# Nanobody substitutions against TonB

The target is protein TonB from an endosymbiont of Tevnia jerichonana.

Target sequence (possibly a single domain): MPLVRIPPRYPRRALLRRSEGHVVVQFTIDPDGGVSDPKVVEAEPKGFFEQAALRAIRGWKFQPQLENGVAVARSATQTIRFSLKK

Starting nanobody, numbered sequentially along the chain: QVQLVESGGGSVQAGGSLRLSCAASGSISSIQYMGWFRQAPGKEREGVAALRTSDGSTYYADSVKGRFTVSLDNAKNTVYLQMNSLKPEDTALYYCAAWSFRDGRKTVTLEEVYWGQGTQVTVSA

The two are predicted to dock like this:
């Protein structure tokens, strides 16, 4: 449900090694649609993509979630995959 | 393949305006987003403004809200950045970018990001 998503930067070390992978990020979608408290809960391979994923997701916006007509904060998880094939 | 060509950079005094242009060509039918990034000396590249091509939804960094406007001319496949009320801290190399995501059930995959060569913007006090 993201509105506009700034892309993660493919890390240079991963490009040079032709490494691909993914990062699972847990975060809160605030009532205004912003992202807070992002944390990496899984990464494969470790040490390559975590910072890129965190930097990107902090700039993402989501549609606010409504409960009984009121915008509320929600926990969310997103897997961000880094692939060289386009 | 997508090719992006920026133009419109230059030098202005604080308070001035500039309009950047980025013409896109090639395999552009699958592009979901276009936008502008900038990199000042010694700093990391940061997102400035972006739009979603399907509905015109926009994003602006907090530092440029109210001063910069991103827009798209679909007939010319050209994205613009109108920069008003420029400040010395806006000095940077500005890059046009185009990108897409492939969305799965719980996974989003970044497809290739296409970048222009960059155009310099210099704002003097």
């Amino acid at each position: 449900m993201p509105l506009v998503r700034i892309p993660p930067r493919y890390p240079r070390r991963a490009l040079l090694r032709r490494s691909e992978g993914h990062v699972v990020v847990q975060f809160t979608i605030d009532p205004d649609g912003g992202v807070s408290d992002p944390k990496v809960v899984e990464a494969e391979p470790k040490g390559f993509f975590e910072q890129a994923a965190l930097r990107a997701i902090r700039g993402w916006k989501f549609q606010p979630q409504l409960e009984n007509g009121v915008a509320v904060a929600r926990s969310a998880t997103q897997t961000i995959r880094f692939s060289l094939k386009k | 393949q997508v090719q992006l060509v920026e133009s419109g950079g230059g030098s202005v005094q604080a308070g001035g305006s500039l309009r950047l242009s980025c013409a896109a060509s090639g395999s552009i039918s699958s592009i979901q987003y276009m936008g502008w990034f900038r990199q000042a000396p010694g700093k990391e590249r940061e997102g400035v403004a972006a739009l979603r091509t399907s509905d015109g939804s926009t994003y602006y960094a907090d530092s440029v809200k109210g001063r910069f406007t991103v827009s798209l001319d679909n007939a010319k496949n050209t994205v613009y950045l109108q920069m008003n009320s420029l400040k010395p801290e806006d000095t940077a190399l500005y890059y046009c970018a185009a990108w897409s995501f492939r969305d799965g059930r719980k996974t989003v995959t970044l497809e290739e990001v296409y970048w222009g060569q960059g155009t310099q913007v210099t704002v003097s006090a």

All structures and binding effects here are inferred by computation, not observed in experiments.

## The binder's CDR2 and CDR3 loops

Step 1. The starting binder cannot be placed reliably on the target, so its CDR2 residue R52 has no known partner. Is R52→M worth synthesizing for tighter binding?

Result: Probably not; predicted binding looks unchanged. M52 rests against target L3, a reasonable hydrophobic pairing that brings no evident gain. The starting sequence remains the working design.

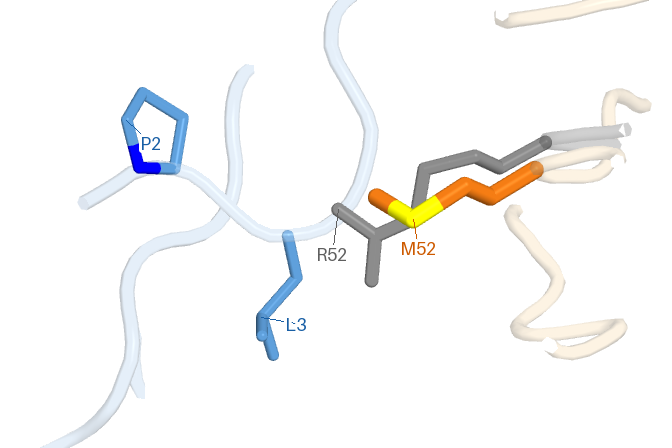
R52→M near target P2 and L3, with the old side chain gray, the new one orange and target residues blue. In every panel, a dashed line is a polar contact in that particular model; some don't hold up in repeat predictions, and the text doesn't count them.

Step 2. Binder V108 and L110, in CDR3, also have no established contacts. Does V108→F/L110→G send predicted binding up, down or flat?

Result: Down. The binder's position stays uncertain, so contacts cannot show whether the added ring or the deleted side chain is responsible. Neither is kept.

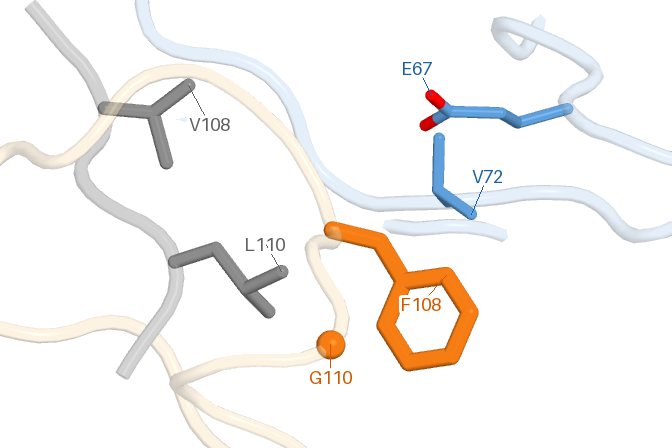
V108→F/L110→G near target E67 and V72, with the old binder overlaid on the new pose.

Step 3. Suppose L110→R/V113→A replaces two hydrophobic CDR3 residues whose partners are unknown. Would the nanobody become a poorer binder?

Result: Yes, it is predicted to be poorer, and the pair is dropped. No dependable complex emerges. Losing nonpolar surface could matter, but no contacts confirm this.

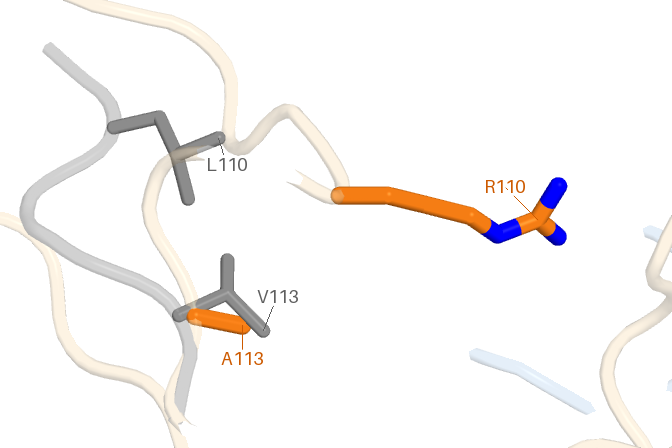
L110→R/V113→A, with the old binder overlaid on the new pose and no target residue close enough to draw.

Step 4. L110→N changes only that leucine, still without a known partner. Is this variant going to bind worse?

Result: Yes, worse in the prediction, so L110 stays. The placement remains unresolved. Asparagine is similar in size but polar, which suggests that this position prefers a hydrophobic side chain.

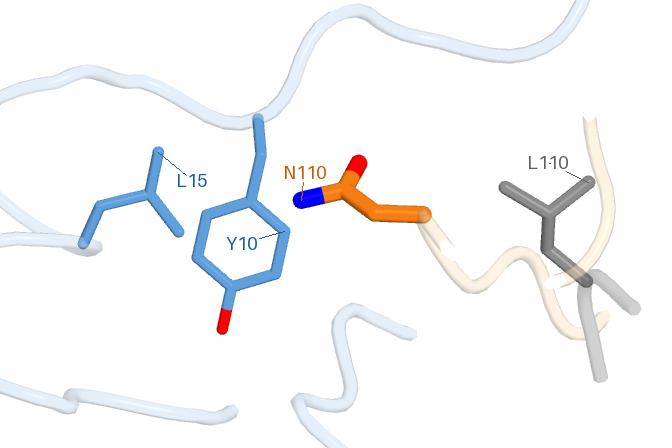
L110→N near target Y10 and L15, with the old binder overlaid on the new pose.

## CDR1 and neighboring CDR2

Step 5. Neither binder Q32 in CDR1 nor S57 in CDR2 has an assignable contact. Is Q32→N/S57→R worth making?

Result: No, it is expected to bind worse and is set aside. With the complex still uncertain, neither the shorter amide nor the added charge can be singled out.

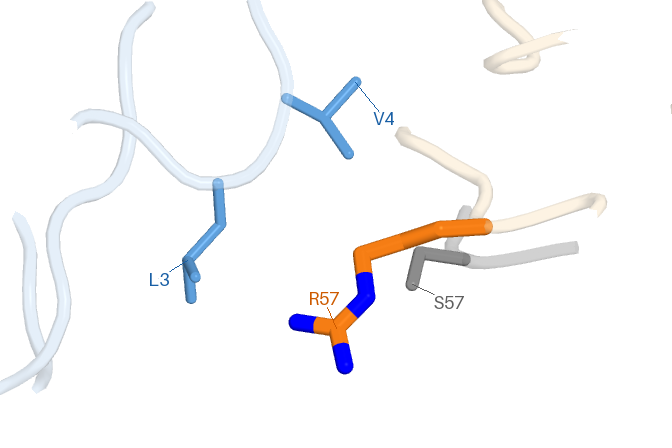
S57→R near target L3 and V4.

Step 6. Q32→N/S57→A alters the same two residues, this time with a small side chain at 57. Up, down or flat?

Result: Predicted binding goes down, again without a trustworthy structure, and the pair is discarded. Arginine's bulk and charge cannot explain both losses. The shared Q32→N or the removal of serine might.

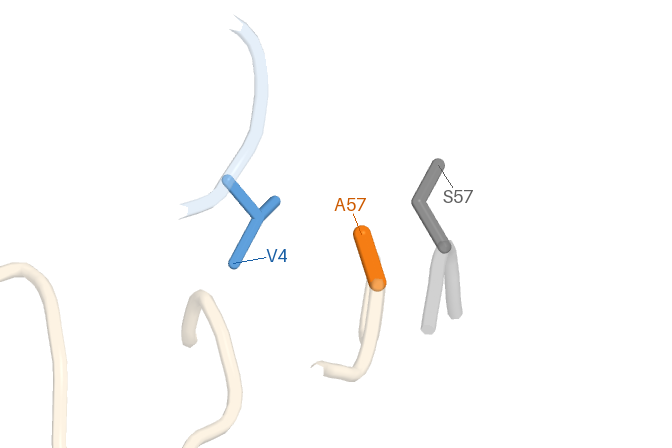
S57→A near target V4.

Step 7. Suppose Y33→N replaces a CDR1 tyrosine that has no defined target contact. Would this make a poorer binder?

Result: No, a better one by prediction, and Y33→N enters the working design. The binder now settles into a credible position, with N33 just grazing target V4. So light a contact hardly explains the gain; removing the large ring may instead let the surrounding loops fit.

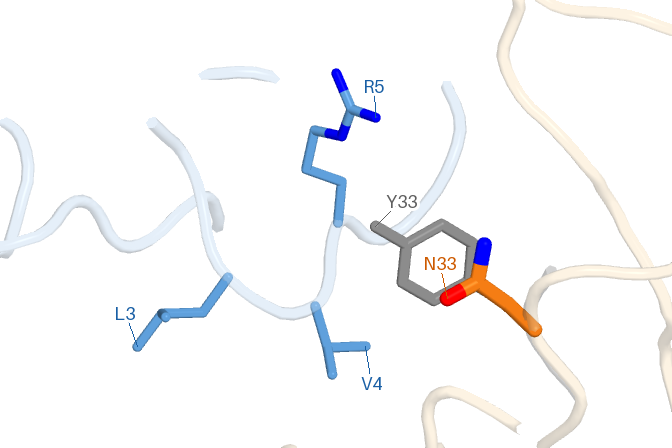
Y33→N near target L3, V4 and R5.

## CDR3 and its surroundings

Step 8. Binder W99 in CDR3 lies against target I6 and P7 and hydrogen-bonds to the backbone of target R5. Is W99→F going to bind worse?

Result: Yes, the prediction is far worse, and W99 stays. The complex loses its defined arrangement. Phenylalanine is aromatic but smaller and lacks the indole NH, so both the hydrogen bond and the broad ring probably matter.

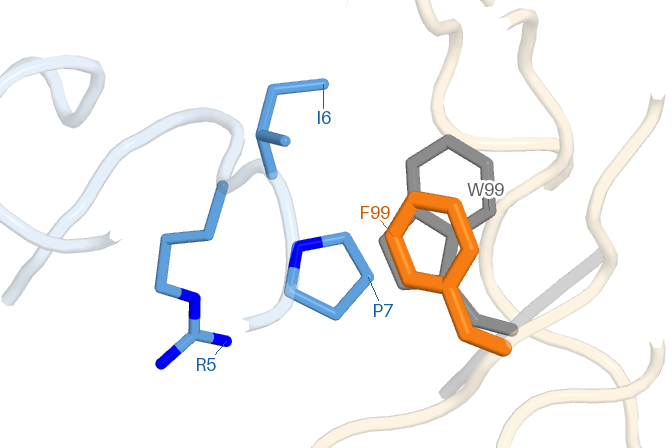
W99→F near target R5, I6 and P7.

Step 9. Binder L51 in CDR2 brushes target V4. Binder V108 nestles against target W60, Q78 and I80, while its backbone pairs with target T79 and R81 like an extra β-strand. Is L51→I/V108→Y worth synthesizing?

Result: No, it is predicted to bind much worse and is rejected. No reliable placement survives. Tyrosine may be too large for valine's niche, consistent with the phenylalanine in step 2, although neither ring was tried alone.

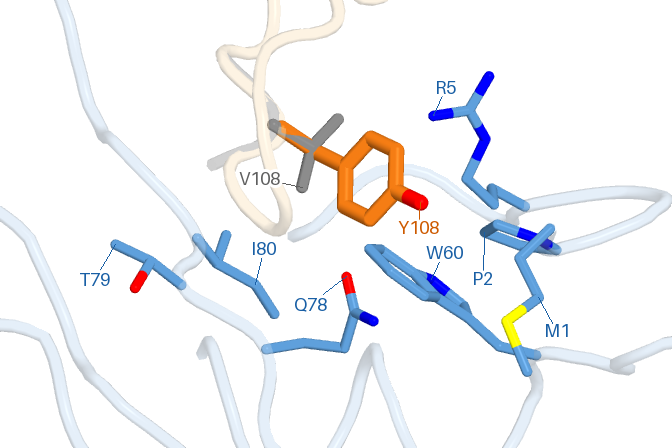
V108→Y among target residues including R5, W60, Q78, T79 and I80.

Step 10. Binder N33 only skims target V4, whereas binder E112 in CDR3 lies along target K85 and forms a salt bridge with it. Where does N33→M/E112→D take binding: up, down or flat?

Result: Sharply down in the prediction, so both are dropped. The binder's position becomes uncertain again. Methionine may restore unwanted bulk at 33, or the shorter aspartate may fail to reach the lysine.

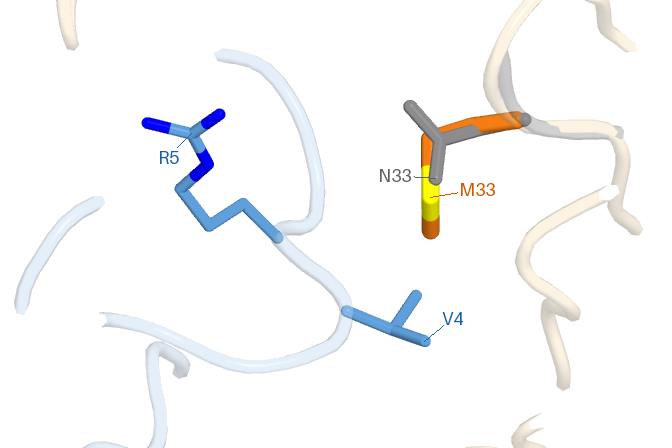
N33→M near target V4 and R5, with the variant overlaid on the earlier pose.

Step 11. Binder R52 lightly touches target P2, L3 and V4, and binder V113 sits against target P7. With R52→T/V113→E, would the binder be poorer?

Result: No, it is predicted to be about as good, and the working design is unchanged. T52 leans on target V4, while E113 only grazes target P7, P8 and K85. Binder W99 loses its contact with target I6, and binder L110 its backbone bond to target R81. Gains and losses may cancel.

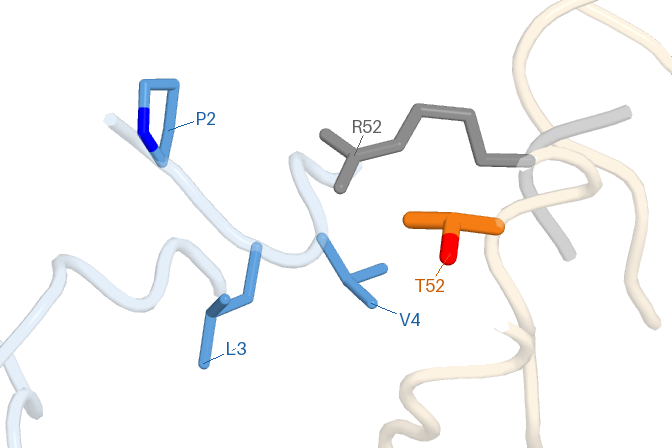
R52→T near target P2, L3 and V4.

Step 12. In CDR3, binder F101 covers target R5, P7, P8 and W60. Binder L110 contacts target P7 and P8 and pairs its backbone with target R81. Is F101→D/L110→M going to bind worse?

Result: No, the prediction improves, and both join the working design. D101 forms a salt bridge with target R5. M110 keeps leucine's contacts, reaches target W60 and adds a backbone bond to target S83. Elsewhere, binder R52 hydrogen-bonds to the target L3 backbone, and binder V108 and E112 gain contacts with target R5 and L15, respectively.

Flexible methionine plausibly covers some of the hydrophobic surface the ring leaves, while aspartate complements the arginine. Their separate contributions are unknown.

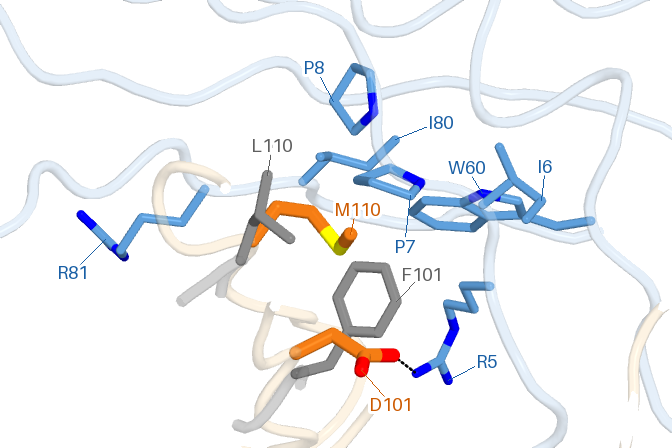
F101→D/L110→M among target residues including R5, P7, P8, W60 and R81.

## CDR2 and the target's strand

Step 13. Binder S57 makes glancing contact with target V4, and binder T109 in CDR3 rests on target R81. Is S57→F/T109→E worth making for tighter binding?

Result: No, predicted binding is weaker, and neither is retained. F57 spreads over target M1, P2 and V4. E109 keeps the R81 contact and hydrogen-bonds to target S83, and binder E112 reaches target Y10. However, binder R52 loses its bond to the target L3 backbone. The ring may disturb that region, though the added contacts leave the decline hard to explain.

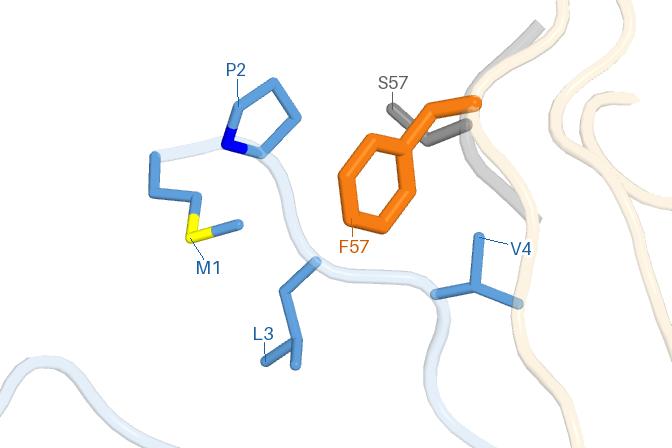
S57→F near target M1, P2, L3 and V4.

Step 14. S57→Y/T109→S changes the same residues, beside target V4 and R81 respectively. Up, down or flat?

Result: Predicted binding goes far down, and the pair is discarded. The complex can no longer be modelled with confidence. Serine 57 may suit its surroundings better than the replacements tried, or strand-favoring threonine may be needed at 109.

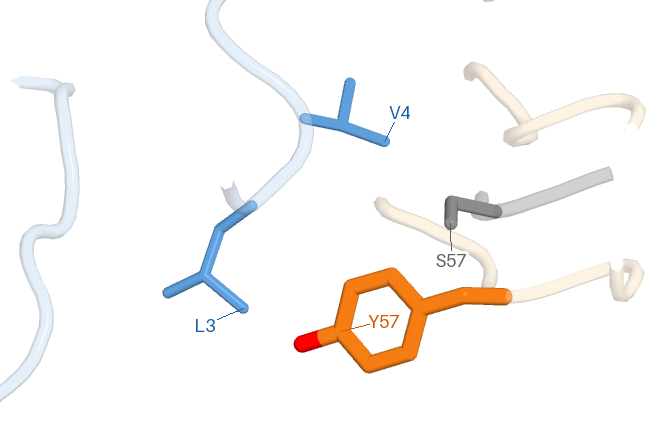
S57→Y near target L3 and V4.

Step 15. Binder R52 now rests on target P2 and hydrogen-bonds to the backbones of target P2 and L3. Binder T58 is in faint contact with target V4. Suppose R52→Y/T58→Y were present: would the binder be poorer?

Result: Yes, much poorer by prediction, so neither is kept. The binder has no dependable position. Methionine and threonine were tolerated at 52 in earlier designs, so crowding by the rings may matter more than losing arginine itself.

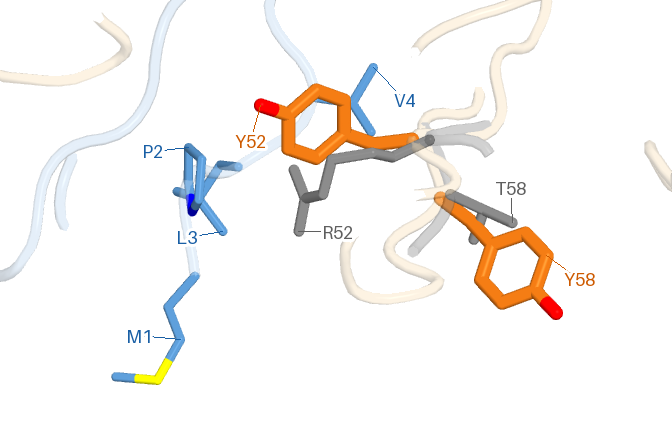
R52→Y/T58→Y near target M1, P2, L3 and V4, with the variant overlaid on the earlier pose.

Step 16. Binder T58 skims target V4, while binder K106 in CDR3 uses its backbone to hydrogen-bond with target Q78 and T79. Is T58→R/K106→N going to bind worse?

Result: No, it is predicted to bind better, and both are carried forward. R58 still only grazes target V4. N106 preserves the backbone bonds and adds hydrogen bonds to the side chain and backbone of target T77, while binder E112 gains contact with target Y10. A short amide seems well suited to the strand's end, but an effect of R58 cannot be excluded.

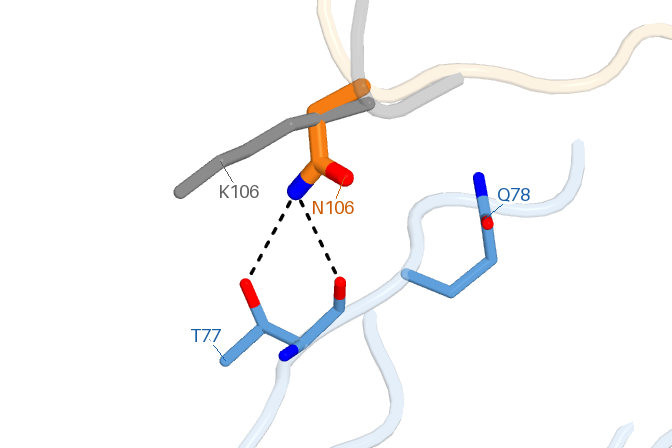
K106→N near target T77 and Q78.

## Around the target's N-terminal segment

Step 17. Binder Y59 in CDR2 lies across target V4 and I6. Is Y59→Q worth synthesizing?

Result: No, it is expected to bind far worse, and Y59 stays. Q59 keeps both contacts and hydrogen-bonds to the target G59 backbone, and binder E44 gains a salt bridge with target R55. But binder V108 separates from target Q78 and I80, and binder E112 from target Y10. The ring probably seats the binder in a way that these polar additions cannot replace.

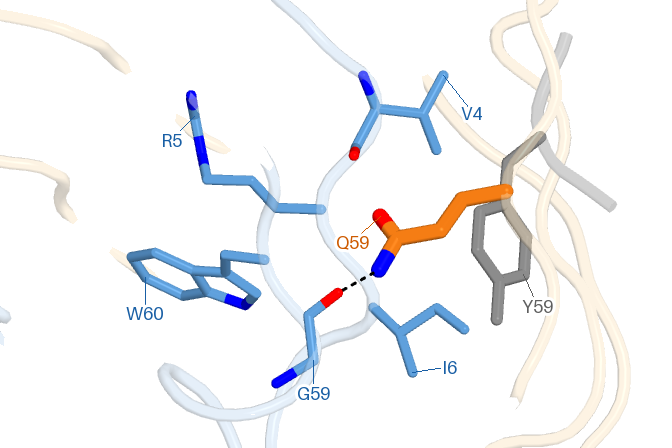
Y59→Q near target V4, R5, I6, G59 and W60.

Step 18. Binder Q32 in CDR1 and G104 in CDR3 make no lasting contact with the target. Does Q32→N/G104→D move binding up, down or flat?

Result: Up, in the prediction, and both enter the working design. Neither new residue contacts the target steadily, but binder E44 forms a salt bridge with target R55 and binder R52 settles against target P2. The effect may be indirect, through loop shape or charge. Q32→N also appeared in the losses of steps 5 and 6, so it cannot be called helpful by itself.

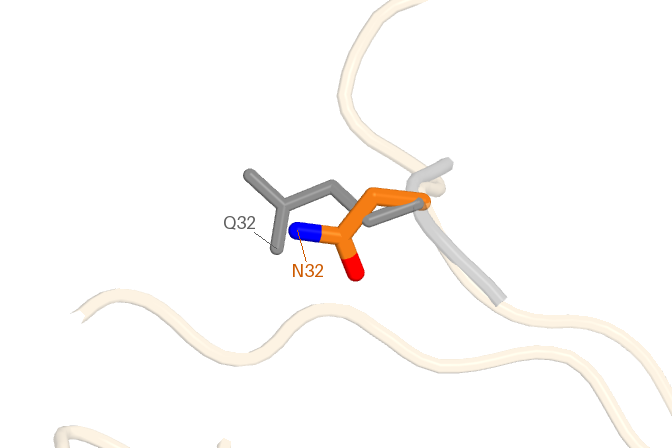
Q32→N, with no target residue close enough to draw.

Step 19. Binder A50 in CDR2 brushes target V4 and I6, and binder D103 in CDR3 forms a salt bridge with target R5. Would A50→L/D103→N make a poorer binder?

Result: Yes, a far poorer one in the prediction, and the pair is rejected. L50 presses on target I6, while N103 gives up the salt bridge and touches target M1. Binder V108 trades target Q78 for P2, and binder M110 meets target R5. Binder W99 loses its backbone hydrogen bond to target R5, and binder R52 leaves target P2. Added bulk, lost charge or both may displace the target's N-terminal segment.

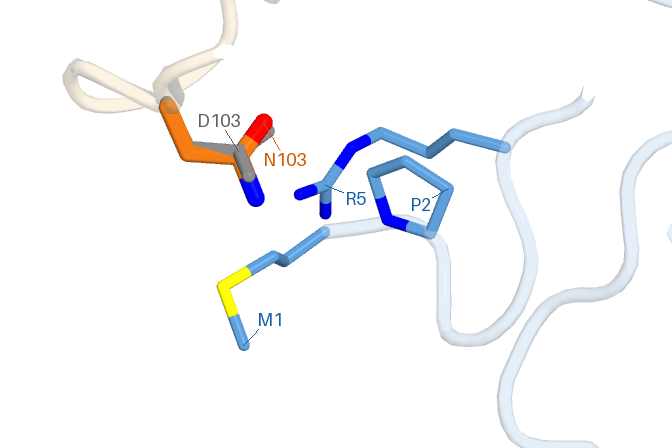
D103→N near target M1, P2 and R5.

## The whole interface

The best design, from step 18, carries Q32→N/Y33→N/T58→R/F101→D/G104→D/K106→N/L110→M. It is predicted to bind far better than the start, with a confidently modelled interface.

Final sequence: QVQLVESGGGSVQAGGSLRLSCAASGSISSINNMGWFRQAPGKEREGVAALRTSDGSRYYADSVKGRFTVSLDNAKNTVYLQMNSLKPEDTALYYCAAWSDRDDRNTVTMEEVYWGQGTQVTVSA

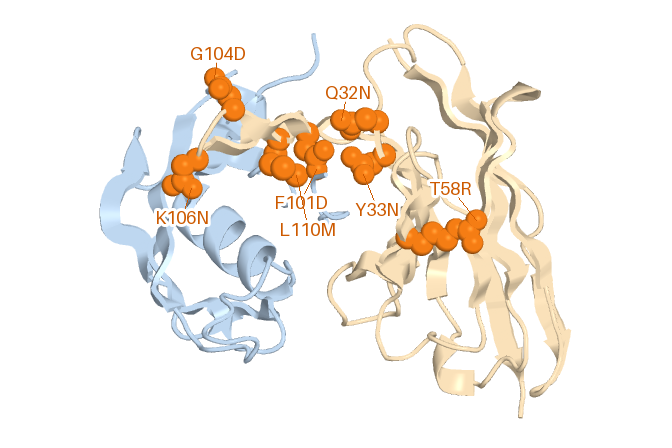
The final complex, with the target pale blue, the binder pale orange and side chains that differ from the start as orange spheres.

## What this target wants from a binder

The predictions favor a CDR3 that runs along the target's strand, with binder positions 106, 108, 110 and 112 making backbone bonds from target T79 to S83. The favored side chains are a short amide at 106 for target T77, compact valine at 108 against target W60 and I80, and hydrophobic methionine at 110 over target P7, P8 and W60. Glutamate at 112 lies among target Y10, L15, L84 and K85. Several of these preferences rest on paired substitutions.

For the target's N-terminal segment, the predictions favor aromatics: binder W99 at target R5 and P7, Y59 over target V4 and I6, and framework F37 against target I6 and P7. Acidic binder residues meet the target's arginines, with D101 and D103 at R5 and E44 at R55. Binder R52 holds the backbone of target P2 and L3, though it and binder R45 lie near like charges, target R5 and R9 respectively.

The clearest single-substitution lessons are to prefer asparagine to tyrosine at binder position 33, keep W99 and Y59, and avoid a polar amide at 110. More tentatively, the predictions disfavor added bulk at binder position 50, rings at 52, 57, 58 and 108, neutralizing D103 and shortening E112. New contacts alone do not ensure better predicted binding, especially when established ones are lost.